The target is an esterase from Oceanospirillales.

Target sequence: MILPSNIACVYLHGFLSSPKSKKAQELIQFFADHQIQNQLCVPTLSFEPAVAIQQAQEAIHTLQQQDGIDQVFVMGSSLGGFYATYLAQQENIKAVLINPAVRPYDLFDKYLGPNEHFYDGKTYLLETKHIEQLQAIDVEELTRPNDQLLLLQTGDETLDYRWATKKYIDCPSWIEPGGNHSYEGFMGKLASIFYFVQR

Starting nanobody (VHH), numbered sequentially along the chain: DVQLQESGGGSVQAGGSLTLSCTASGLDIKYYRVGWYRQAPGKERELIATIQILGGEFYKDSVQGRFIITRDNTGDNTKSTVTLQMNRLKPEDTAVYYCNTKDNKTGKETWGQGTRVTVSS

In silico complex, binder last:
């Protein structure tokens, strides 16, 4: 199963993650193996939420300007899913949400202070301004719930999946019993994802 | 008063699998970044995998695709374990495996005593 040549994807990784993460690398390899690498952008998102959103918007707009592309969708995991919901509404595009974070600004007080980023070897200081930036991009009510696909595994040991089932109750969803936060079997869902973005 | 305990080590033939567990006393490990390290005979301790509080995972290239780090919440939500599922083991994976936590605010690290993994060819 392959994505039609007129559709492109921006993948958004989670907190302290990277394009080098397992899901991102599997996706990059899949697009490369099918010679559609120009239909995928995986930006390295800033630790700072406001900057991460600008980077994602730039990636979306760059792909929208590419010859032969007439649709861009965003896909996000965990914190990247929180970003994807905001971007879907701002850019009027479809989103795919993988174990998305809901109200991450309510969870971040445990993380204030220095946080190591093992992919780049740097330490980042999480401050209250970053909490405020997350609050500023929160989407309280979805305007186009049918344009957001929710992928959840109830075994998510990091996030309480029930926050997402509540927030995205009106969205198309695939809710699997078991699994984990990293989303077991992600690559096996690509056919369903590609079907969703075409409709 | 914070102590970490690894379990699940042992001997296995190449191609086999083992699951290591890290549990804690004196803290709820669910709320901490956890790293798995290993030290082969005559070598320095190396980081091989981490799991962040919000579930971000990191794997060293030598184990990516074979090892899986997860948090296991089979008990109540205030306590959890962190596991390292090790698949398709190679003799080069023979080492003592350690889990560690790091307090983000103070930088203090806590280490387990280690569990030995031996992979025979």
């Amino acid at each position: 199963m392959i994505l039609p040549s007129n559709i492109a994807c921006v993948y958004l990784h989670g907190f302290l993650s990277s394009p080098k993460s397992k899901k991102a690398q599997e996706l990059i390899q899949f697009f490369a193996d099918h010679q559609i690498q120009n239909q995928l952008c995986v930006p390295t998102l800033s630790f700072e939420p406001a900057v991460a959103i600008q980077q994602a918007q730039e990636a979306i707009h760059t792909l929208q300007q590419q010859d032969g592309i007439d649709q861009v969708f965003v896909m996000g995991s965990s914190l990247g899913g929180f970003y994807a919901t905001y971007l879907a509404q701002q850019e009027n595009i479809k989103a795919v949400l993988i174990n998305p974070a809901v109200r991450p600004y309510d969870l971040f007080d445990k993380y204030l202070g220095p946080n190591e980023h093992f992919y780049d070897g740097k330490t980042y200081l999480l401050e209250t301004k970053h909490i405020e930036q997350l609050q500023a991009i929160d989407v309280e009510e979805l305007t186009r719930p049918n344009d957001q696909l929710l992928l959840l595994q109830t075994g998510d040991e990091t996030l309480d999946y029930r926050w997402a089932t509540k927030k995205y109750i009106d969205c198309p969803s695939w809710i699997e019993p078991g699994g984990n936060h990293s989303y077991e079997g992600f690559m096996g869902k690509l056919a369903s994802i590609f079907y969703f973005v075409q409709r | 008063d914070v102590q970490l305990q690894e379990s699940g080590g042992g001997s296995v033939q190449a191609g086999g699998s083992l699951t290591l567990s890290c549990t804690a006393s004196g803290l709820d490990i669910k709320y901490y970044r956890v790293g798995w390290y290993r030290q082969a005979p005559g070598k320095e301790r190396e980081l091989i995998a981490t799991i962040q509080i919000l579930g971000g995972e990191f794997y060293k290239d030598s184990v990516q695709g074979r090892f899986i780090i997860t948090r296991d919440n089979t008990g109540d939500n205030t306590k959890s374990t962190v596991t390292l599922q090790m698949n398709r083991l190679k003799p080069e994976d023979t080492a003592v495996y350690y889990c560690n936590t790091k307090d983000n605010k103070t930088g203090k690290e806590t280490w387990g005593q280690g569990t030995r993994v031996t992979v025979s060819s």

All structures and binding effects described here are computed, not measured.

What follows from mutating N to G at position 104, in the binder's CDR3, where the asparagine hydrogen-bonds to target N115?

Result: The design ranks worse than its parent, the starting nanobody, and is dropped. It has no reliable pose, but losing a polar side chain and loosening the loop could both contribute.

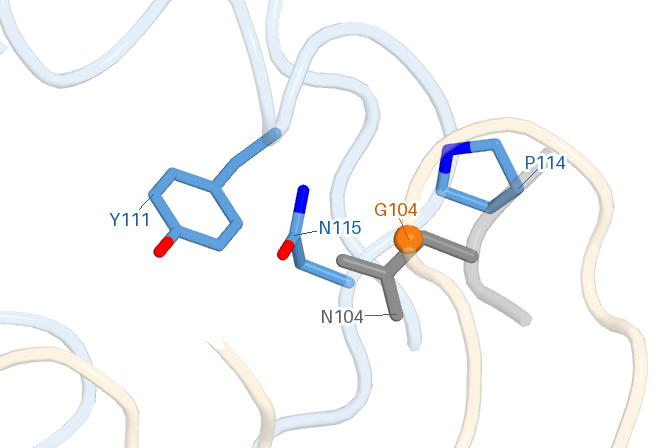
N to G at position 104 near target Y111, P114 and N115, with the old side chain gray, the new one orange and target residues blue. Here and below, any dashes link polar atoms that lie close in one sampled model; the text goes by what most predictions agree on, which may be fewer bonds.

In the binder's CDR2, F58 rests against target F118 and Y119. How does F to Y at position 58 fare?

Result: It ranks about level, and the parent stays. Tyrosine keeps the same partners, suggesting that the ring matters and the hydroxyl adds little. Elsewhere, binder Y31 gains contact with target K110.

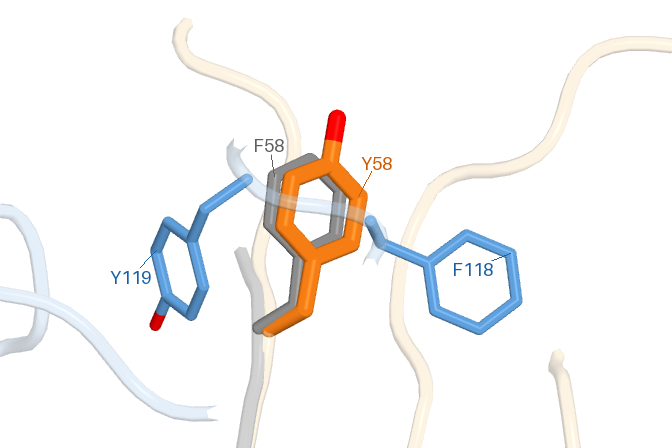
F to Y at position 58, beside target F118 and Y119.

What does I to T at position 51 do, given that this CDR2 isoleucine only grazes target E157?

Result: The design outperforms in silico and becomes the parent. T51 makes no consistent target contact. Binder L54 gains target L107 and loses T158, while binder Q52 loses its hydrogen bond to the target's E116 backbone. The smaller residue may let the loop settle differently, but the contacts do not explain the gain.

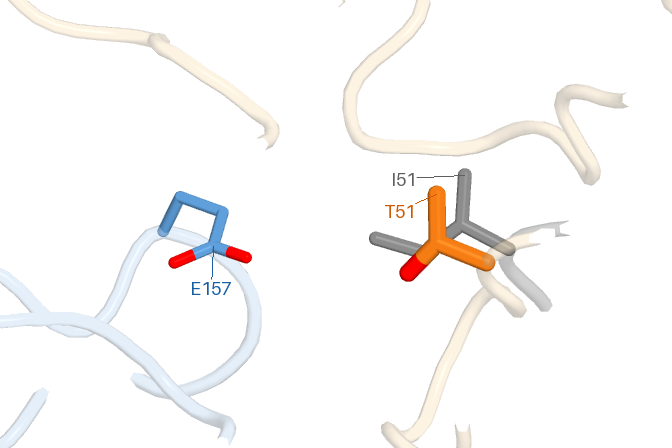
I to T at position 51, near target E157.

Binder Q52, in CDR2, lies against target L16. What is the effect of Q to R at position 52?

Result: The mutation is predicted to be severely damaging and is discarded. No dependable pose emerges; a longer, charged side chain may fit poorly beside the leucine.

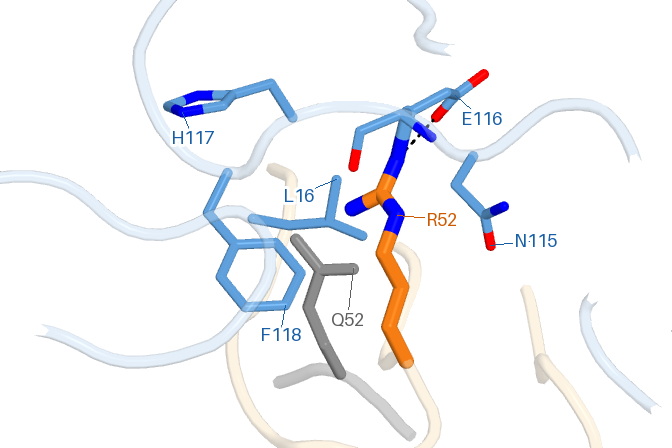
Q to R at position 52, with target L16, E116 and F118 among the residues drawn.

How does Q to Y at position 52 compare, replacing the same glutamine against target L16?

Result: This design also ranks far worse than the parent, with no trustworthy pose. Arginine and tyrosine are both larger than glutamine, so limited room is a plausible shared cause.

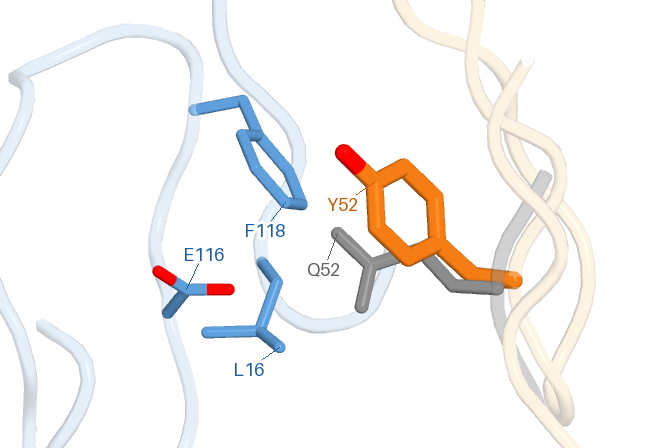
Q to Y at position 52, laid onto the parent's pose near target L16, E116 and F118.

In CDR1, binder R33 leans on target F118. What happens with R to P at position 33?

Result: The design is a poorer predicted binder and is set aside. Its pose is uncertain. Proline cannot offer arginine's long reach to the aromatic ring, and it may also strain the backbone.

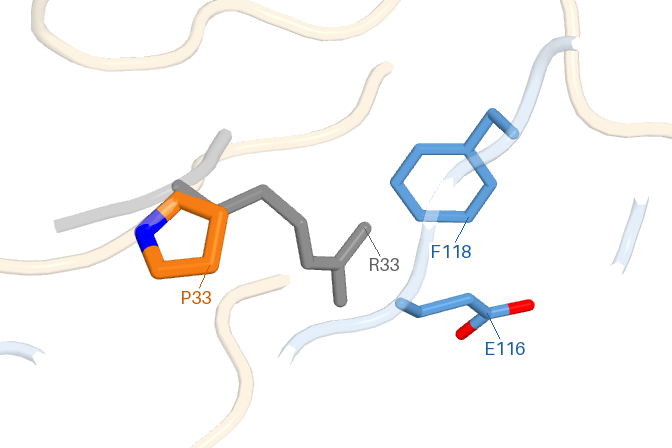
R to P at position 33, near target E116 and F118.

With T51 in place, what comes of F to Y at position 58, where the phenylalanine still meets target F118 and Y119?

Result: The mutation is predicted to be tolerated but is not adopted. Tyrosine preserves the aromatic packing, which probably accounts for the tie.

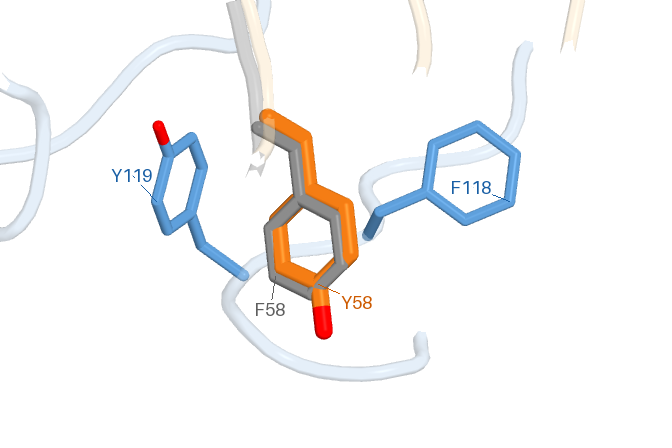
F to Y at position 58, with target F118 and Y119.

Binder L54, in CDR2, nestles against target L107 and F108, and its backbone hydrogen-bonds to target S78 and H181. How does L to Y at position 54 rank?

Result: Far worse, so leucine stays. The model finds no convincing pose. A long, rigid ring probably overfills this hydrophobic pocket and displaces the backbone from its partners.

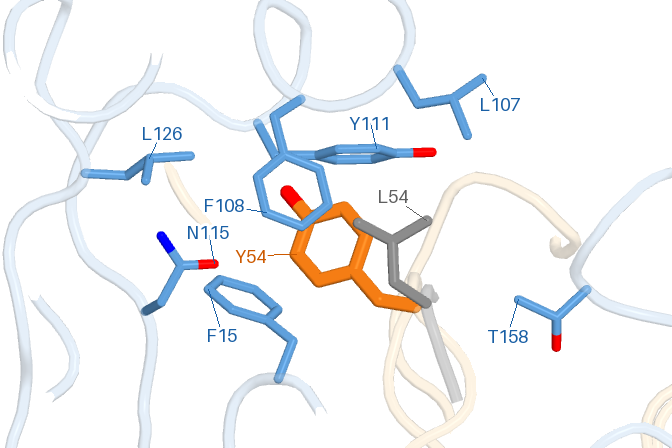
L to Y at position 54, surrounded by target residues including F15, L107, F108 and Y111.

What about G to R at position 55, a CDR2 glycine that brushes target F15, T158 and H181?

Result: The mutation is predicted to diminish binding sharply and is rejected. Without a reliable pose the cause is uncertain, but glycine may allow a close approach or a tight turn that arginine prevents.

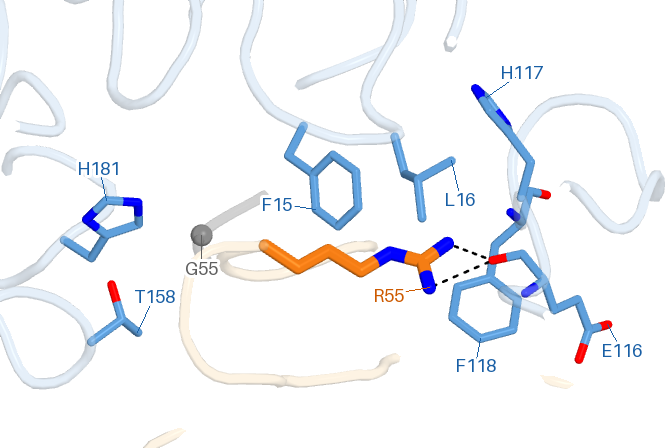
G to R at position 55, among target residues including F15, T158 and H181.

What does R to Y at position 33 do to the binder, whose arginine there contacts target F118?

Result: The design underperforms badly in silico, lacks a credible pose and is dropped. Neither tyrosine nor proline stands in for arginine, suggesting that its flexible length or its charge, near target E116, matters.

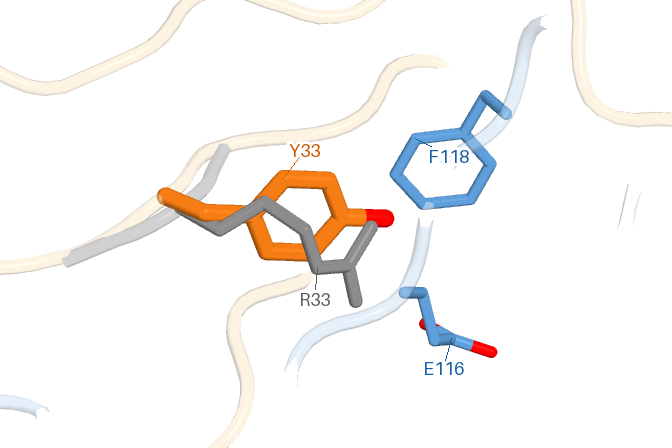
R to Y at position 33, overlaid on the parent's pose beside target E116 and F118.

Binder Y31, in CDR1, makes only glancing contact with target Y111. How does Y to F at position 31 turn out?

Result: Predicted binding is essentially unchanged, and the parent is kept. F31 lies against target K110, and its backbone hydrogen-bonds to target Y111. These contacts bring no clear advantage, and the hydroxyl appears dispensable.

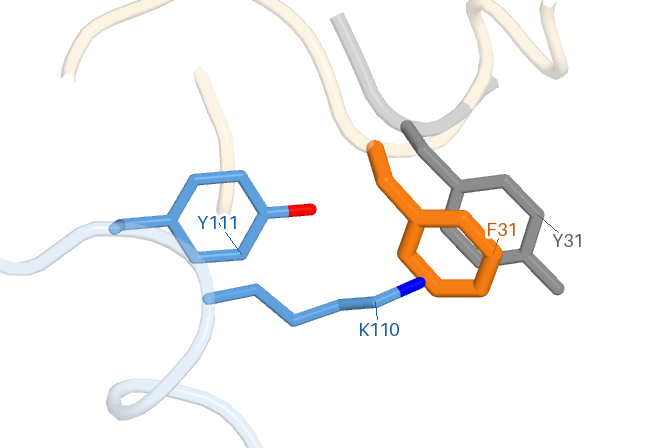
Y to F at position 31, near target K110 and Y111.

What follows from G to S at position 56, where the CDR2 glycine scarcely reaches target H181?

Result: The mutation is predicted to boost binding and joins T51 in the new parent. S56 hydrogen-bonds to the backbone of target F15 and L16 and rests against L16, while binder Q52 regains its bond to the target's E116 backbone. A small hydroxyl side chain seems well suited to anchoring against this loop's main chain.

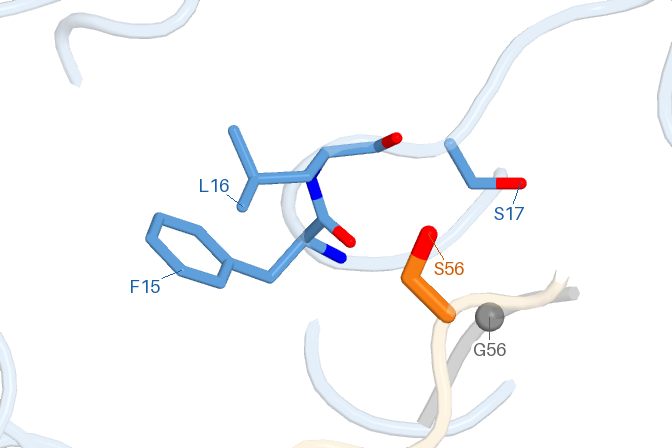
G to S at position 56, beside target F15, L16 and S17.

Binder T50, in CDR2, sits against target F118. What is the outcome of T to V at position 50?

Result: This design is a better predicted binder and becomes the parent. V50 keeps the F118 contact, and binder S56 shifts its packing from target L16 to S17. Valine has threonine's shape with a methyl in place of the hydroxyl, which likely suits the nonpolar ring better.

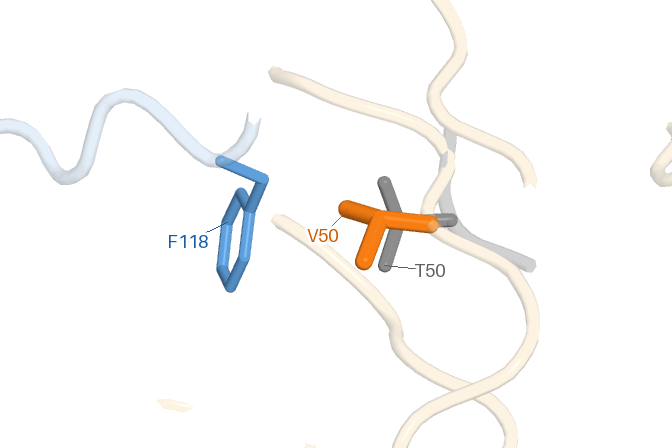
T to V at position 50, next to target F118.

In the current parent, binder N104 hydrogen-bonds to the backbone of target Y111 and L112. How does N to Y at position 104 do?

Result: It ranks worse and is not kept. Y104 gives up those bonds and merely skims target P114. Binder S56 gains a bond to the target's L16 backbone but loses its S17 packing. Together with the glycine design, this suggests that the position needs a compact hydrogen-bonding side chain.

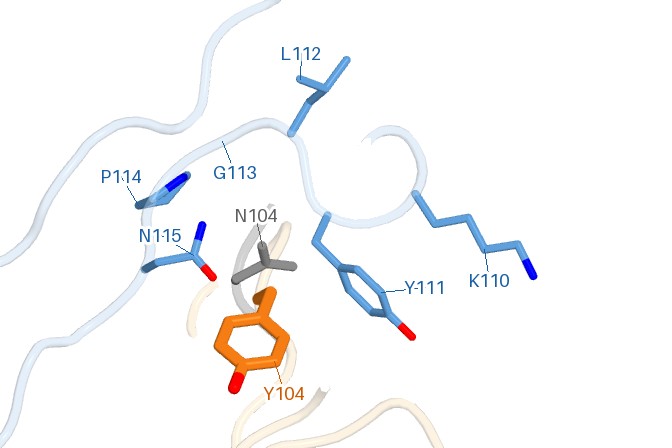
N to Y at position 104, alongside target K110 through N115.

Binder E57, in CDR2, hydrogen-bonds to target S182 and, through its own backbone, to target Y119. What does E to D at position 57 bring?

Result: The design underperforms in silico, so glutamate remains. D57 keeps these bonds, but other binder residues shift. Q52 loses its bond to the target's E116 backbone, and S56 loses its F15 backbone bond and S17 packing. In exchange, S56 hydrogen-bonds to target S17 and binder K102 packs against target E116. The shorter side chain may tug the loop out of place to reach S182.

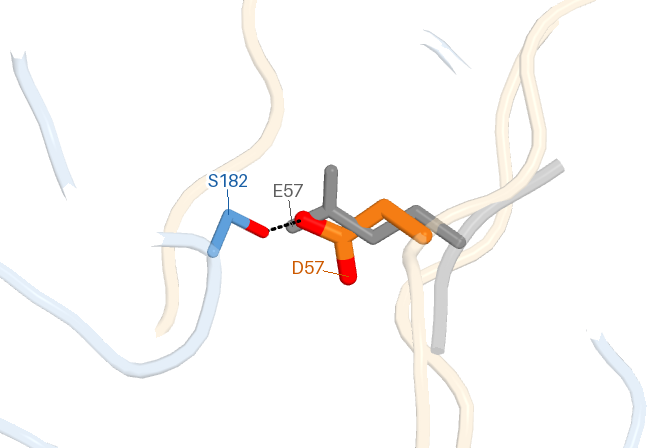
E to D at position 57, near target S182.

Now that V50 and S56 are present, how does F to Y at position 58 rank, with the phenylalanine still on target F118 and Y119?

Result: It again ties with the parent and is left out. The packing is unchanged, so either ring seems to serve.

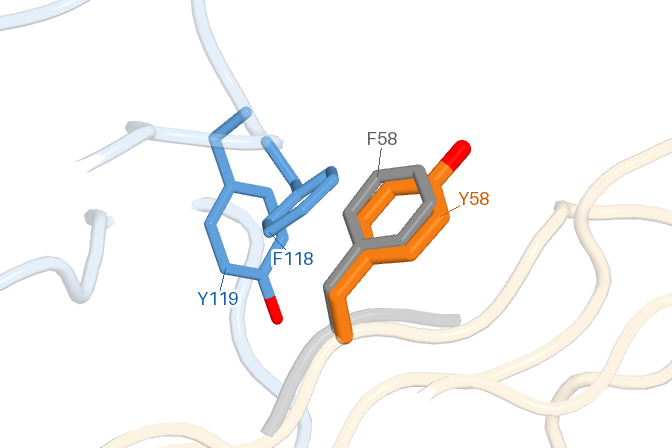
F to Y at position 58, against target F118 and Y119.

Binder G107, in CDR3, has no lasting contact with the target. What is the effect of G to K at position 107?

Result: The mutation is predicted to be damaging and is discarded. K107 only grazes target P114, and binder L54 picks up target T158. The contacts do not explain the drop; the loop may depend on glycine's flexibility.

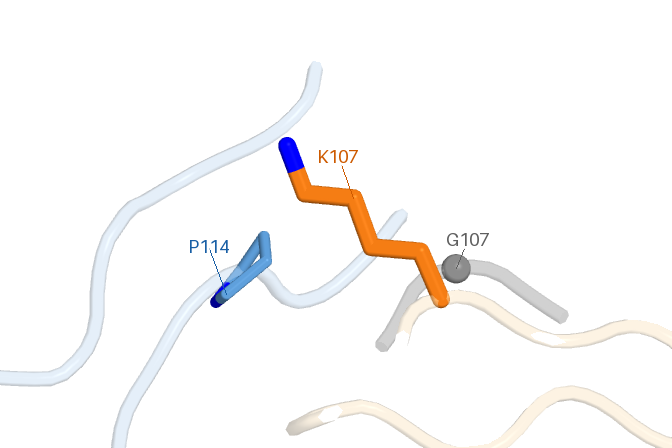
G to K at position 107, near target P114.

What happens with E to H at position 57, where the binder's glutamate bonds to target S182 and its backbone to target Y119?

Result: The design ranks about the same, and the parent stands. H57 makes the same hydrogen bonds. Since histidine is tolerated and aspartate ranks worse, reach and geometry probably matter more than negative charge.

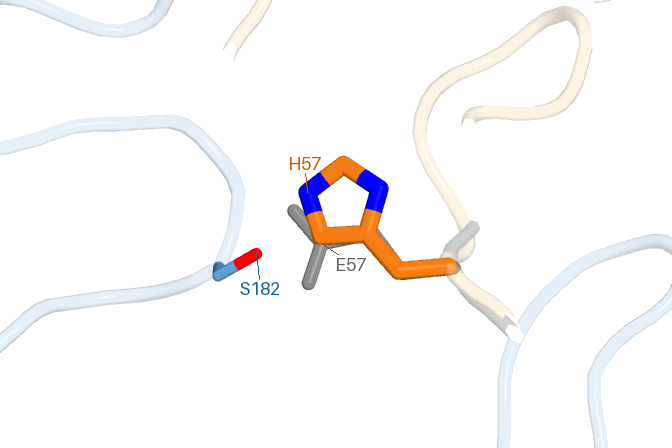
E to H at position 57, beside target S182.

The best design overall carries I to T at position 51, G to S at position 56 and T to V at position 50. It ranks far better than the starting nanobody, and its predicted interface is moderately confident.

Final sequence: DVQLQESGGGSVQAGGSLTLSCTASGLDIKYYRVGWYRQAPGKERELIAVTQILGSEFYKDSVQGRFIITRDNTGDNTKSTVTLQMNRLKPEDTAVYYCNTKDNKTGKETWGQGTRVTVSS

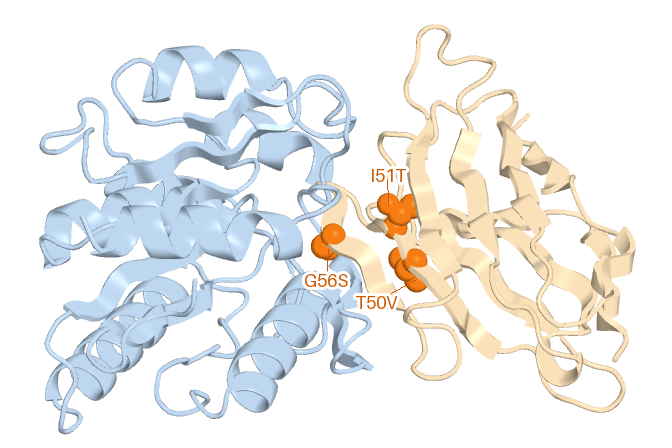
The whole final complex, with the target pale blue, the binder pale orange and the side chains that differ from the start as orange spheres.

The predictions favor an interface led by CDR2. Target F118 gathers binder R33, L47, V50, Q52 and F58, with nonpolar valine preferred over threonine at 50 and either phenylalanine or tyrosine accepted at 58. Binder L54 fits among target F15, F108 and Y111, with binder I53 also on Y111. Threonine is favored over isoleucine at 51, apparently indirectly.

Around this core, the predictions favor well-placed polar groups on the binder: serine at 56 for the target's F15 backbone, glutamine at 52 for its E116 backbone, glutamate or histidine at 57 for S182, and asparagine at 104 for the Y111 and L112 backbone. Binder R33 and K102 form modelled salt bridges with target E116, and framework R71 and N73 meet target E157, though positions 71, 73 and 102 are untested.

Above all, the predictions argue against larger side chains at binder positions 52, 54 and 55 and against tyrosine at 33. They also disfavor proline at 33, aspartate at 57, glycine or tyrosine at 104, and lysine at 107.